Mutational analysis of an antibody Fv designed against ThiS

The target is the thiamine biosynthesis protein ThiS from Eubacterium.

Target sequence: MITIIDPFGNQIQLDFYQGMTTNQALEKAQVIFDRLDIVLMNQERIIPPPFETEVEDKSTIRVLRIVSGG

Starting Fv, with VH and VL each numbered sequentially: VH: EVQLVQSGAEVKKPGSSVKVSCKASGGIFSNSLISWVRQAPGQGLEWMGVILVLFNVANYAQKFQGRVTITADESTSTAYMELSSLRSEDTAVYYCARHIIFEDDPLYWGQGTLVTVSS VL: NFMLTQPHSVSESPGKTVTISCTRSSGDIGDGVVQWYQQRPGSAPTTVIYEDSKRASGVPDRFSGSIDSSSNSASLTISGLKTEDEADYYCQSLVLYRFIYVFGGGTKLTVL

All structures and binding outcomes described here are computed predictions, and none has been tested by experiment.

(1) Per the model, VH F55Q lowers binding relative to the starting design. In CDR-H2, Phe55 rests against target Leu40, Gln43, Arg62 and Leu64. The glutamine candidate has no reliable pose, but a flexible amide probably covers these leucines less well than an aromatic ring does. The starting design remains the current lead.

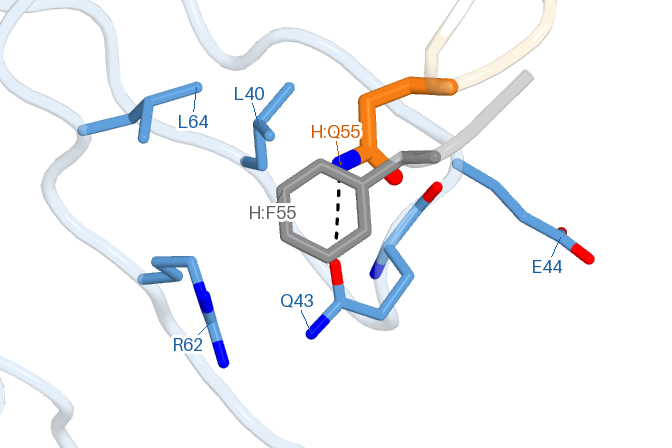
VH F55Q beside target Leu40, Gln43, Arg62 and Leu64, with the old side chain in gray, the new one in orange and target residues in blue. In every panel, a dashed line is a polar contact in that particular model; the description keeps to bonds found in a majority of the models.

(2) The binding outlook for VH V57Q/I101Y is strongly negative. Val57 in CDR-H2 contacts target Glu44, and Ile101 in CDR-H3 lies against target Ile66. Both mutations put a larger, more polar group in place of a compact aliphatic one. The candidate cannot be placed with confidence and is dropped, with either mutation a possible cause.

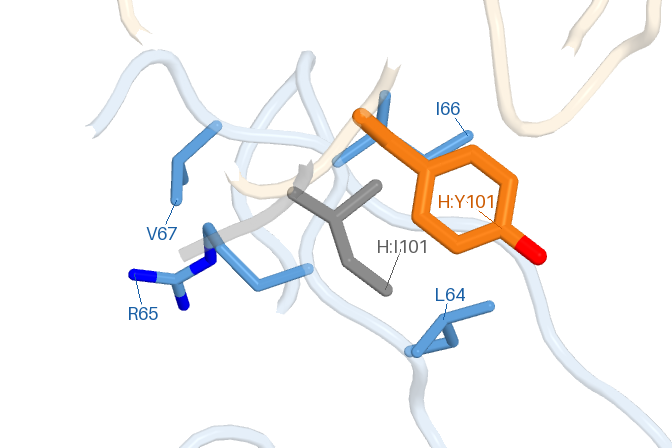
VH I101Y with target Leu64, Arg65, Ile66 and Val67.

(3) For VH F102E/VL G32E, the computed change in binding is negligible. Phe102 in CDR-H3 leans on target Leu64, whereas glutamate only brushes that residue and its surroundings. In CDR-L1, position 32 keeps its hydrogen bond to target Arg35, which it makes through the backbone. Elsewhere, VL Phe99 picks up target Ile38 while VH Phe55 loses target Leu64. The ring at VH 102 appears dispensable, although opposing effects could cancel. Neither mutation is kept.

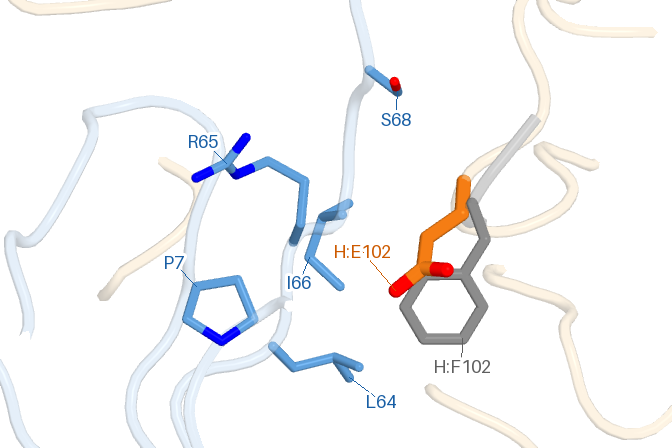
VH F102E with target Pro7, Leu64, Arg65, Ile66 and Ser68.

(4) VH L52I is predicted to reduce binding. Leu52 in CDR-H2 makes only glancing contact with target Ile38, Leu64 and Ile66. Isoleucine preserves size and hydrophobicity but branches closer to the backbone, which suggests that shape matters here. No dependable pose is available to confirm this, and leucine stays.

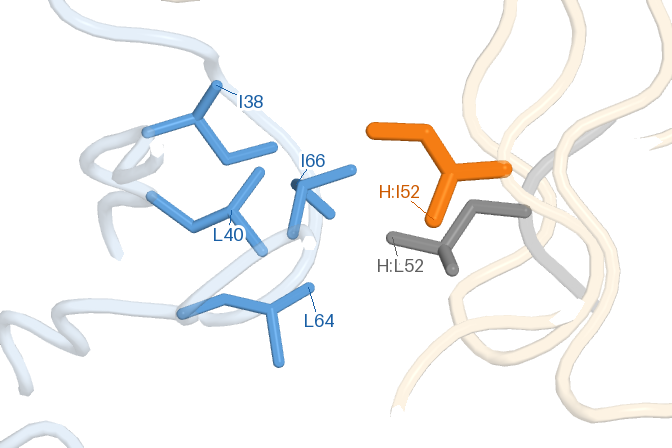
VH L52I with target Ile38, Leu40, Leu64 and Ile66.

(5) Modelled binding after VH F55D/VL E51Q falls below that of the current lead. Aspartate replaces the VH ring that covers target Leu40 and Leu64, and glutamine neutralizes the CDR-L2 glutamate lying against target Val67. The new contacts are uncertain. The loss agrees with candidate 1 in suggesting that polar groups suit VH 55 poorly, although the VL mutation may contribute. Both are discarded.

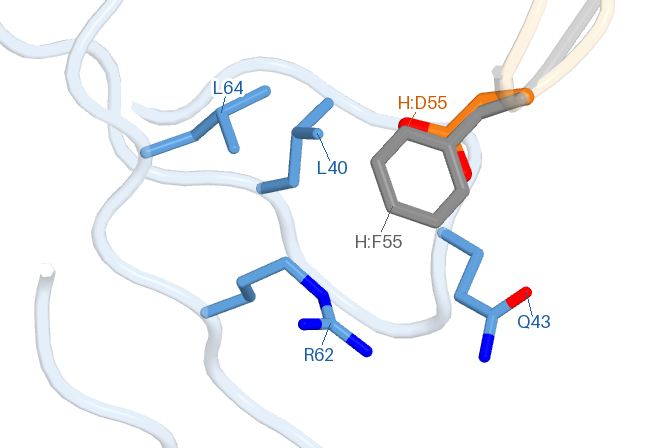
VH F55D laid onto the earlier design's pose, with target Leu40, Gln43, Arg62 and Leu64.

(6) For VH L52Y, the predicted effect on binding is negative. Tyrosine brings a bulky ring and a hydroxyl to a site where leucine just reaches target Ile38, Leu64 and Ile66. The candidate has no trustworthy pose and is set aside. A light contact evidently need not mean that there is room for a larger residue.

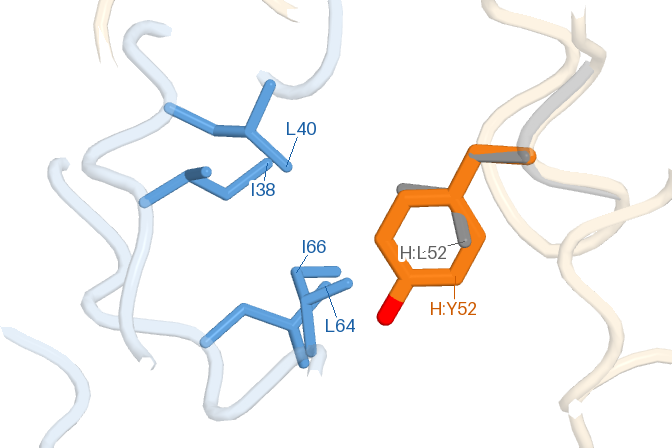
VH L52Y laid onto the earlier design's pose, with target Ile38, Leu40, Leu64 and Ile66.

(7) The computed change in binding for VH L52V is a large decrease. Valine branches near the backbone, as isoleucine does, and is also shorter, so it may fall short of the hydrophobic target residues that leucine grazes. This is an inference, since its placement is unresolved. The current lead is unchanged.

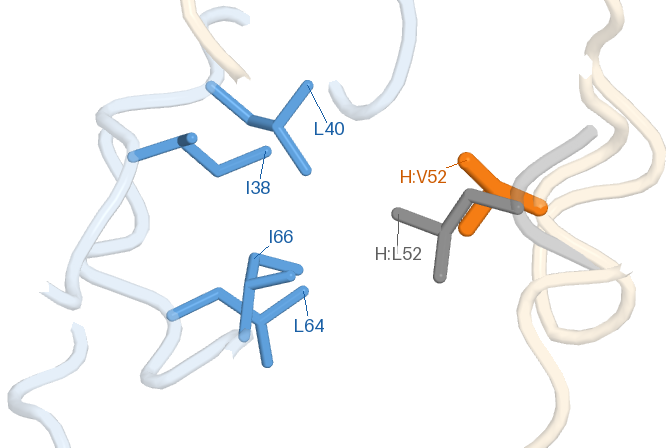
VH L52V laid onto the earlier design's pose, with target Ile38, Leu40, Leu64 and Ile66.

(8) VL K54S is predicted to leave binding about the same. Lys54 in CDR-L2 skims target Ser68 and Gly69 near the C terminus, and the shorter serine makes no persistent contact. This peripheral interaction seems to contribute little in the current lead, which keeps its lysine.

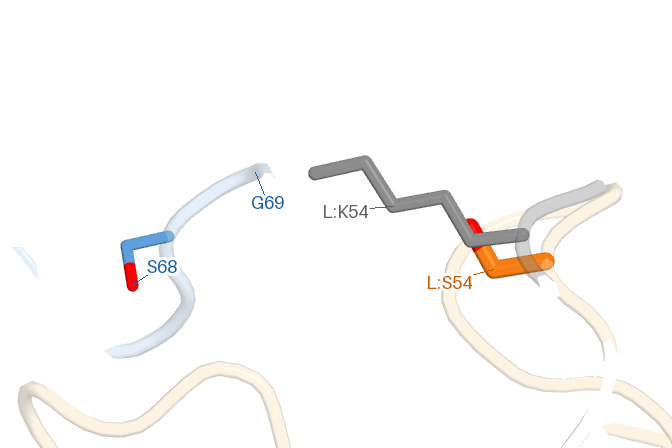
VL K54S with target Ser68 and Gly69.

(9) According to the model, VH L33K moves binding downward. Leu33 in CDR-H1 sits against target Ile66, which VH Ile101 and VL Leu96 also contact. Lysine would bring a charge into this nonpolar cluster, probably at a cost in lost hydration. The candidate yields no reliable geometry and is rejected.

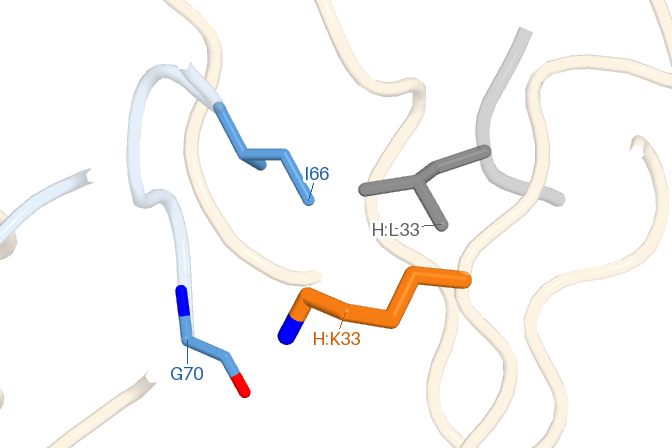
VH L33K with target Ile66 and Gly70.

(10) The modelled binding outlook for VH V57I/VL Y97L is positive. With one more carbon, VH Ile57 keeps the contact with target Glu44 and extends to Ile46. In CDR-L3, Leu97 retains the tyrosine's contact with target Pro49 and adds Asp37. VL Leu96 and Phe99 both gain target Ile38, while VH Phe55 loses target Leu64. Broader nonpolar packing plausibly explains the gain, but neither mutation can be credited alone. This candidate becomes the current lead.

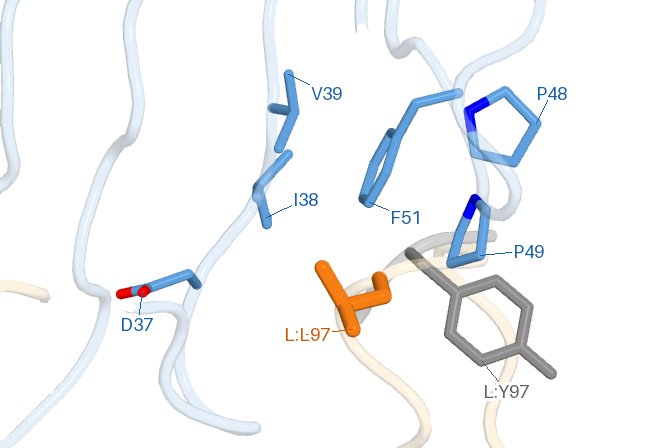
VL Y97L with target Asp37, Ile38, Val39, Pro48, Pro49 and Phe51.

(11) For VL F99G, the calculated change in binding is a steep drop. Phe99 in CDR-L3 spans target Ile38 and Ile46, two hydrophobic strand residues. Glycine makes no lasting contact, and VL Leu96 also loses target Ile38. Removing the ring probably leaves this patch uncovered, and the mutation is not carried forward.

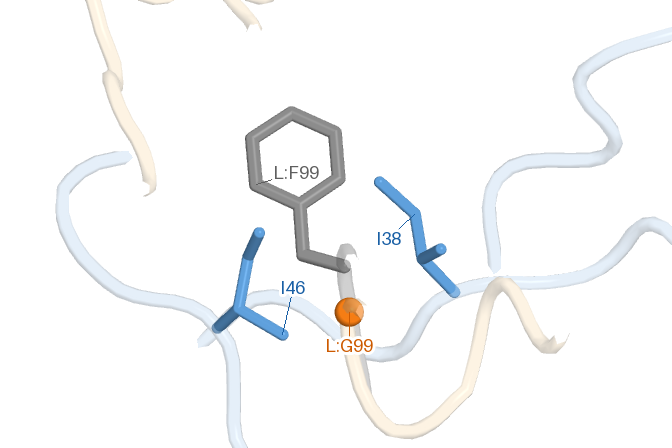
VL F99G with target Ile38 and Ile46.

(12) VH H99L is predicted to enhance binding. In the current lead, His99 of CDR-H3 presses against target Ile66, whereas leucine only grazes Ile66 and Val67. VL Leu97 gains target Phe33, and VL Leu96 loses target Ile38. These contacts do not clearly explain the improvement, although a nonpolar residue may suit the surroundings better than an imidazole. The candidate becomes the current lead, carrying VH V57I/H99L and VL Y97L.

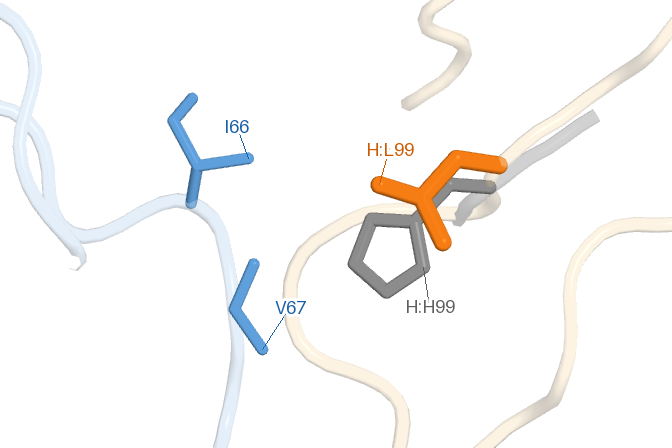
VH H99L with target Ile66 and Val67.

(13) Per the model, binding after VH L52D falls far below that of the current lead. VH Leu52 now lightly touches target Leu64 alone, and the aspartate candidate has no settled pose. Aspartate roughly resembles leucine in shape, so its charge beside a hydrophobic surface is the likely liability. Leucine is again retained.

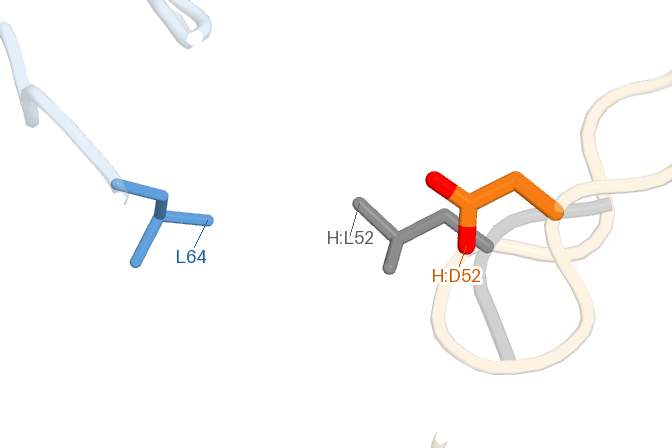
VH L52D with target Leu64.

(14) The predicted outlook for binding with VL L96R is strongly negative. Leu96 in CDR-L3 bridges target Leu36 and Ile66, which belong to separate loops. Arginine is longer and charged, and probably fits poorly between these aliphatic side chains. Its contacts cannot be assigned with confidence, and the candidate is dropped.

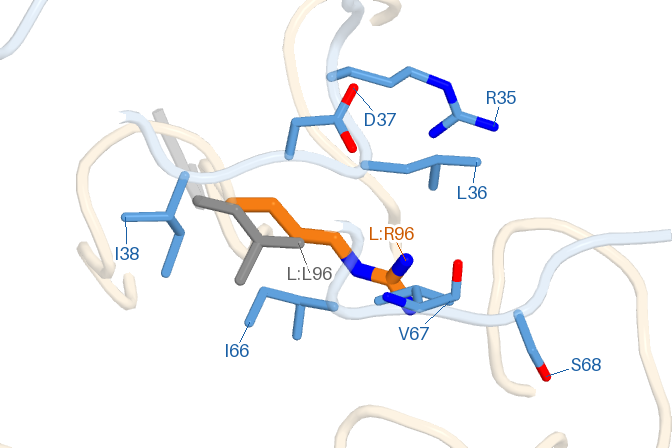
VL L96R laid onto the earlier design's pose, with target Arg35, Leu36, Ile38, Ile66 and Val67.

(15) For VH E103R, the computed binding shows essentially no change. Glu103 in CDR-H3 hydrogen-bonds through its backbone to target Ser68, while arginine makes only marginal contact there. Tolerance of a charge reversal suggests that this side chain mostly faces solvent. The current lead keeps glutamate.

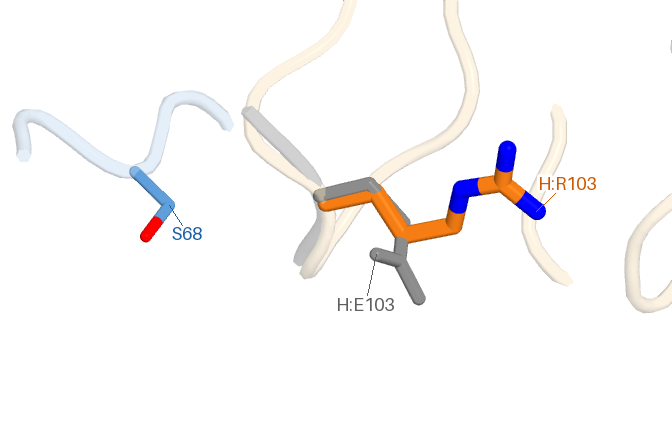
VH E103R with target Ser68.

(16) VH F102G is predicted to enhance binding greatly. Phe102 contacts target Leu64 and forms a backbone-to-backbone hydrogen bond with target Ile66. Glycine gives up the side-chain contact but keeps the bond. VH Leu52 now settles against target Leu64, and VL Leu97 gains target Asp34 and Arg35. Less bulk, or the greater backbone freedom of glycine, may let the surrounding loops seat more closely. This candidate becomes the current lead.

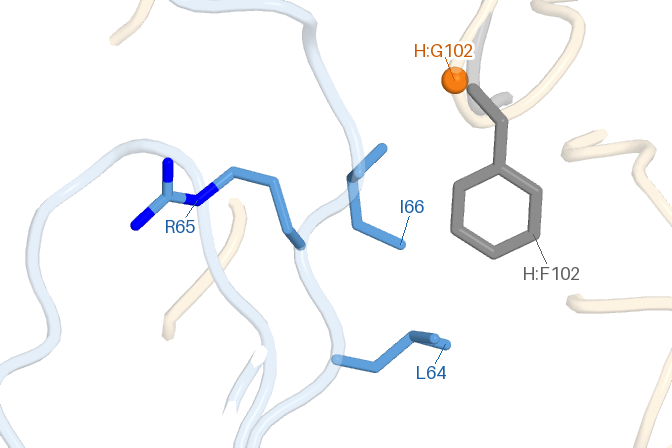
VH F102G with target Leu64, Arg65 and Ile66.

(17) Modelled binding after VH G102I/VL V33E moves sharply downward. Isoleucine restores bulk where the VH backbone bonds to target Ile66. In CDR-L1, glutamate replaces a valine that lightly contacts target Arg35, Leu36 and Val67. Crowding in CDR-H3 or a charge near the nonpolar residues could be responsible, but the pose is uncertain and the effects cannot be separated. Neither mutation is kept.

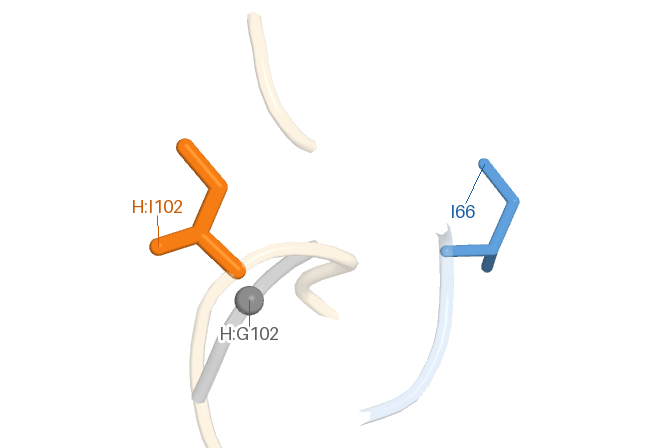
VH G102I laid onto the earlier design's pose, with target Ile66.

The best design overall is candidate 16, which carries VH V57I/H99L/F102G and VL Y97L. Its predicted binding is far better than that of the starting design, and its interface is modelled with confidence.

Final Fv: VH: EVQLVQSGAEVKKPGSSVKVSCKASGGIFSNSLISWVRQAPGQGLEWMGVILVLFNIANYAQKFQGRVTITADESTSTAYMELSSLRSEDTAVYYCARLIIGEDDPLYWGQGTLVTVSS VL: NFMLTQPHSVSESPGKTVTISCTRSSGDIGDGVVQWYQQRPGSAPTTVIYEDSKRASGVPDRFSGSIDSSSNSASLTISGLKTEDEADYYCQSLVLLRFIYVFGGGTKLTVL

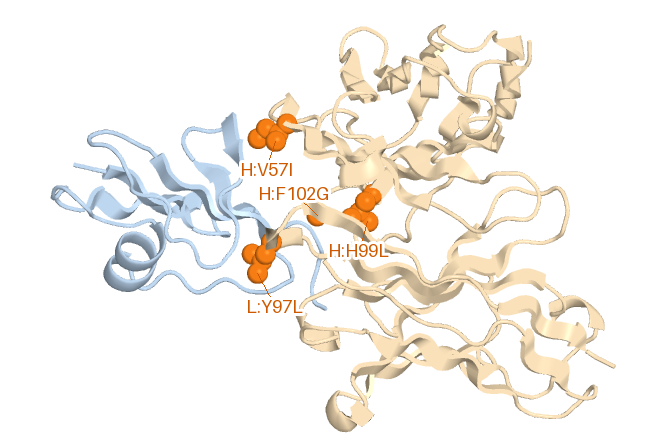
The final complex, with the target in pale blue, the binder in pale orange and side chains that differ from the start as orange spheres.

Against ThiS, the predictions favor well-fitted nonpolar side chains over the target's hydrophobic strands and loops. Target Ile66 is central, contacted by VH Leu33, VH Ile101 and VL Leu96, the last of which also reaches target Leu36 and Val67. Phenylalanine is favored at VH 55, over target Leu40, Gln43 and Arg62, and at VL 99, over target Ile38 and Ile46. At VH 52, facing target Leu40 and Leu64, leucine outperforms isoleucine, valine, tyrosine and aspartate. VH Ile57 and VL Leu97 are favored as a pair, and leucine is preferred to histidine at VH 99. At VH 102 the preference is for glycine, which bonds to the backbone of target Ile66 without adding bulk.

Polar contacts in the final model come mainly from VL. The backbone of VL Gly32 and a salt bridge from VL Asp52 hold target Arg35, while VL Glu51 and Lys54 hydrogen-bond to the target's C-terminal tail. VL 54 and VH 103 each tolerate the one substitution tried. The predictions argue against placing charge at VH 33, VH 52 or VL 96, making VH 55 polar, or removing the ring at VL 99.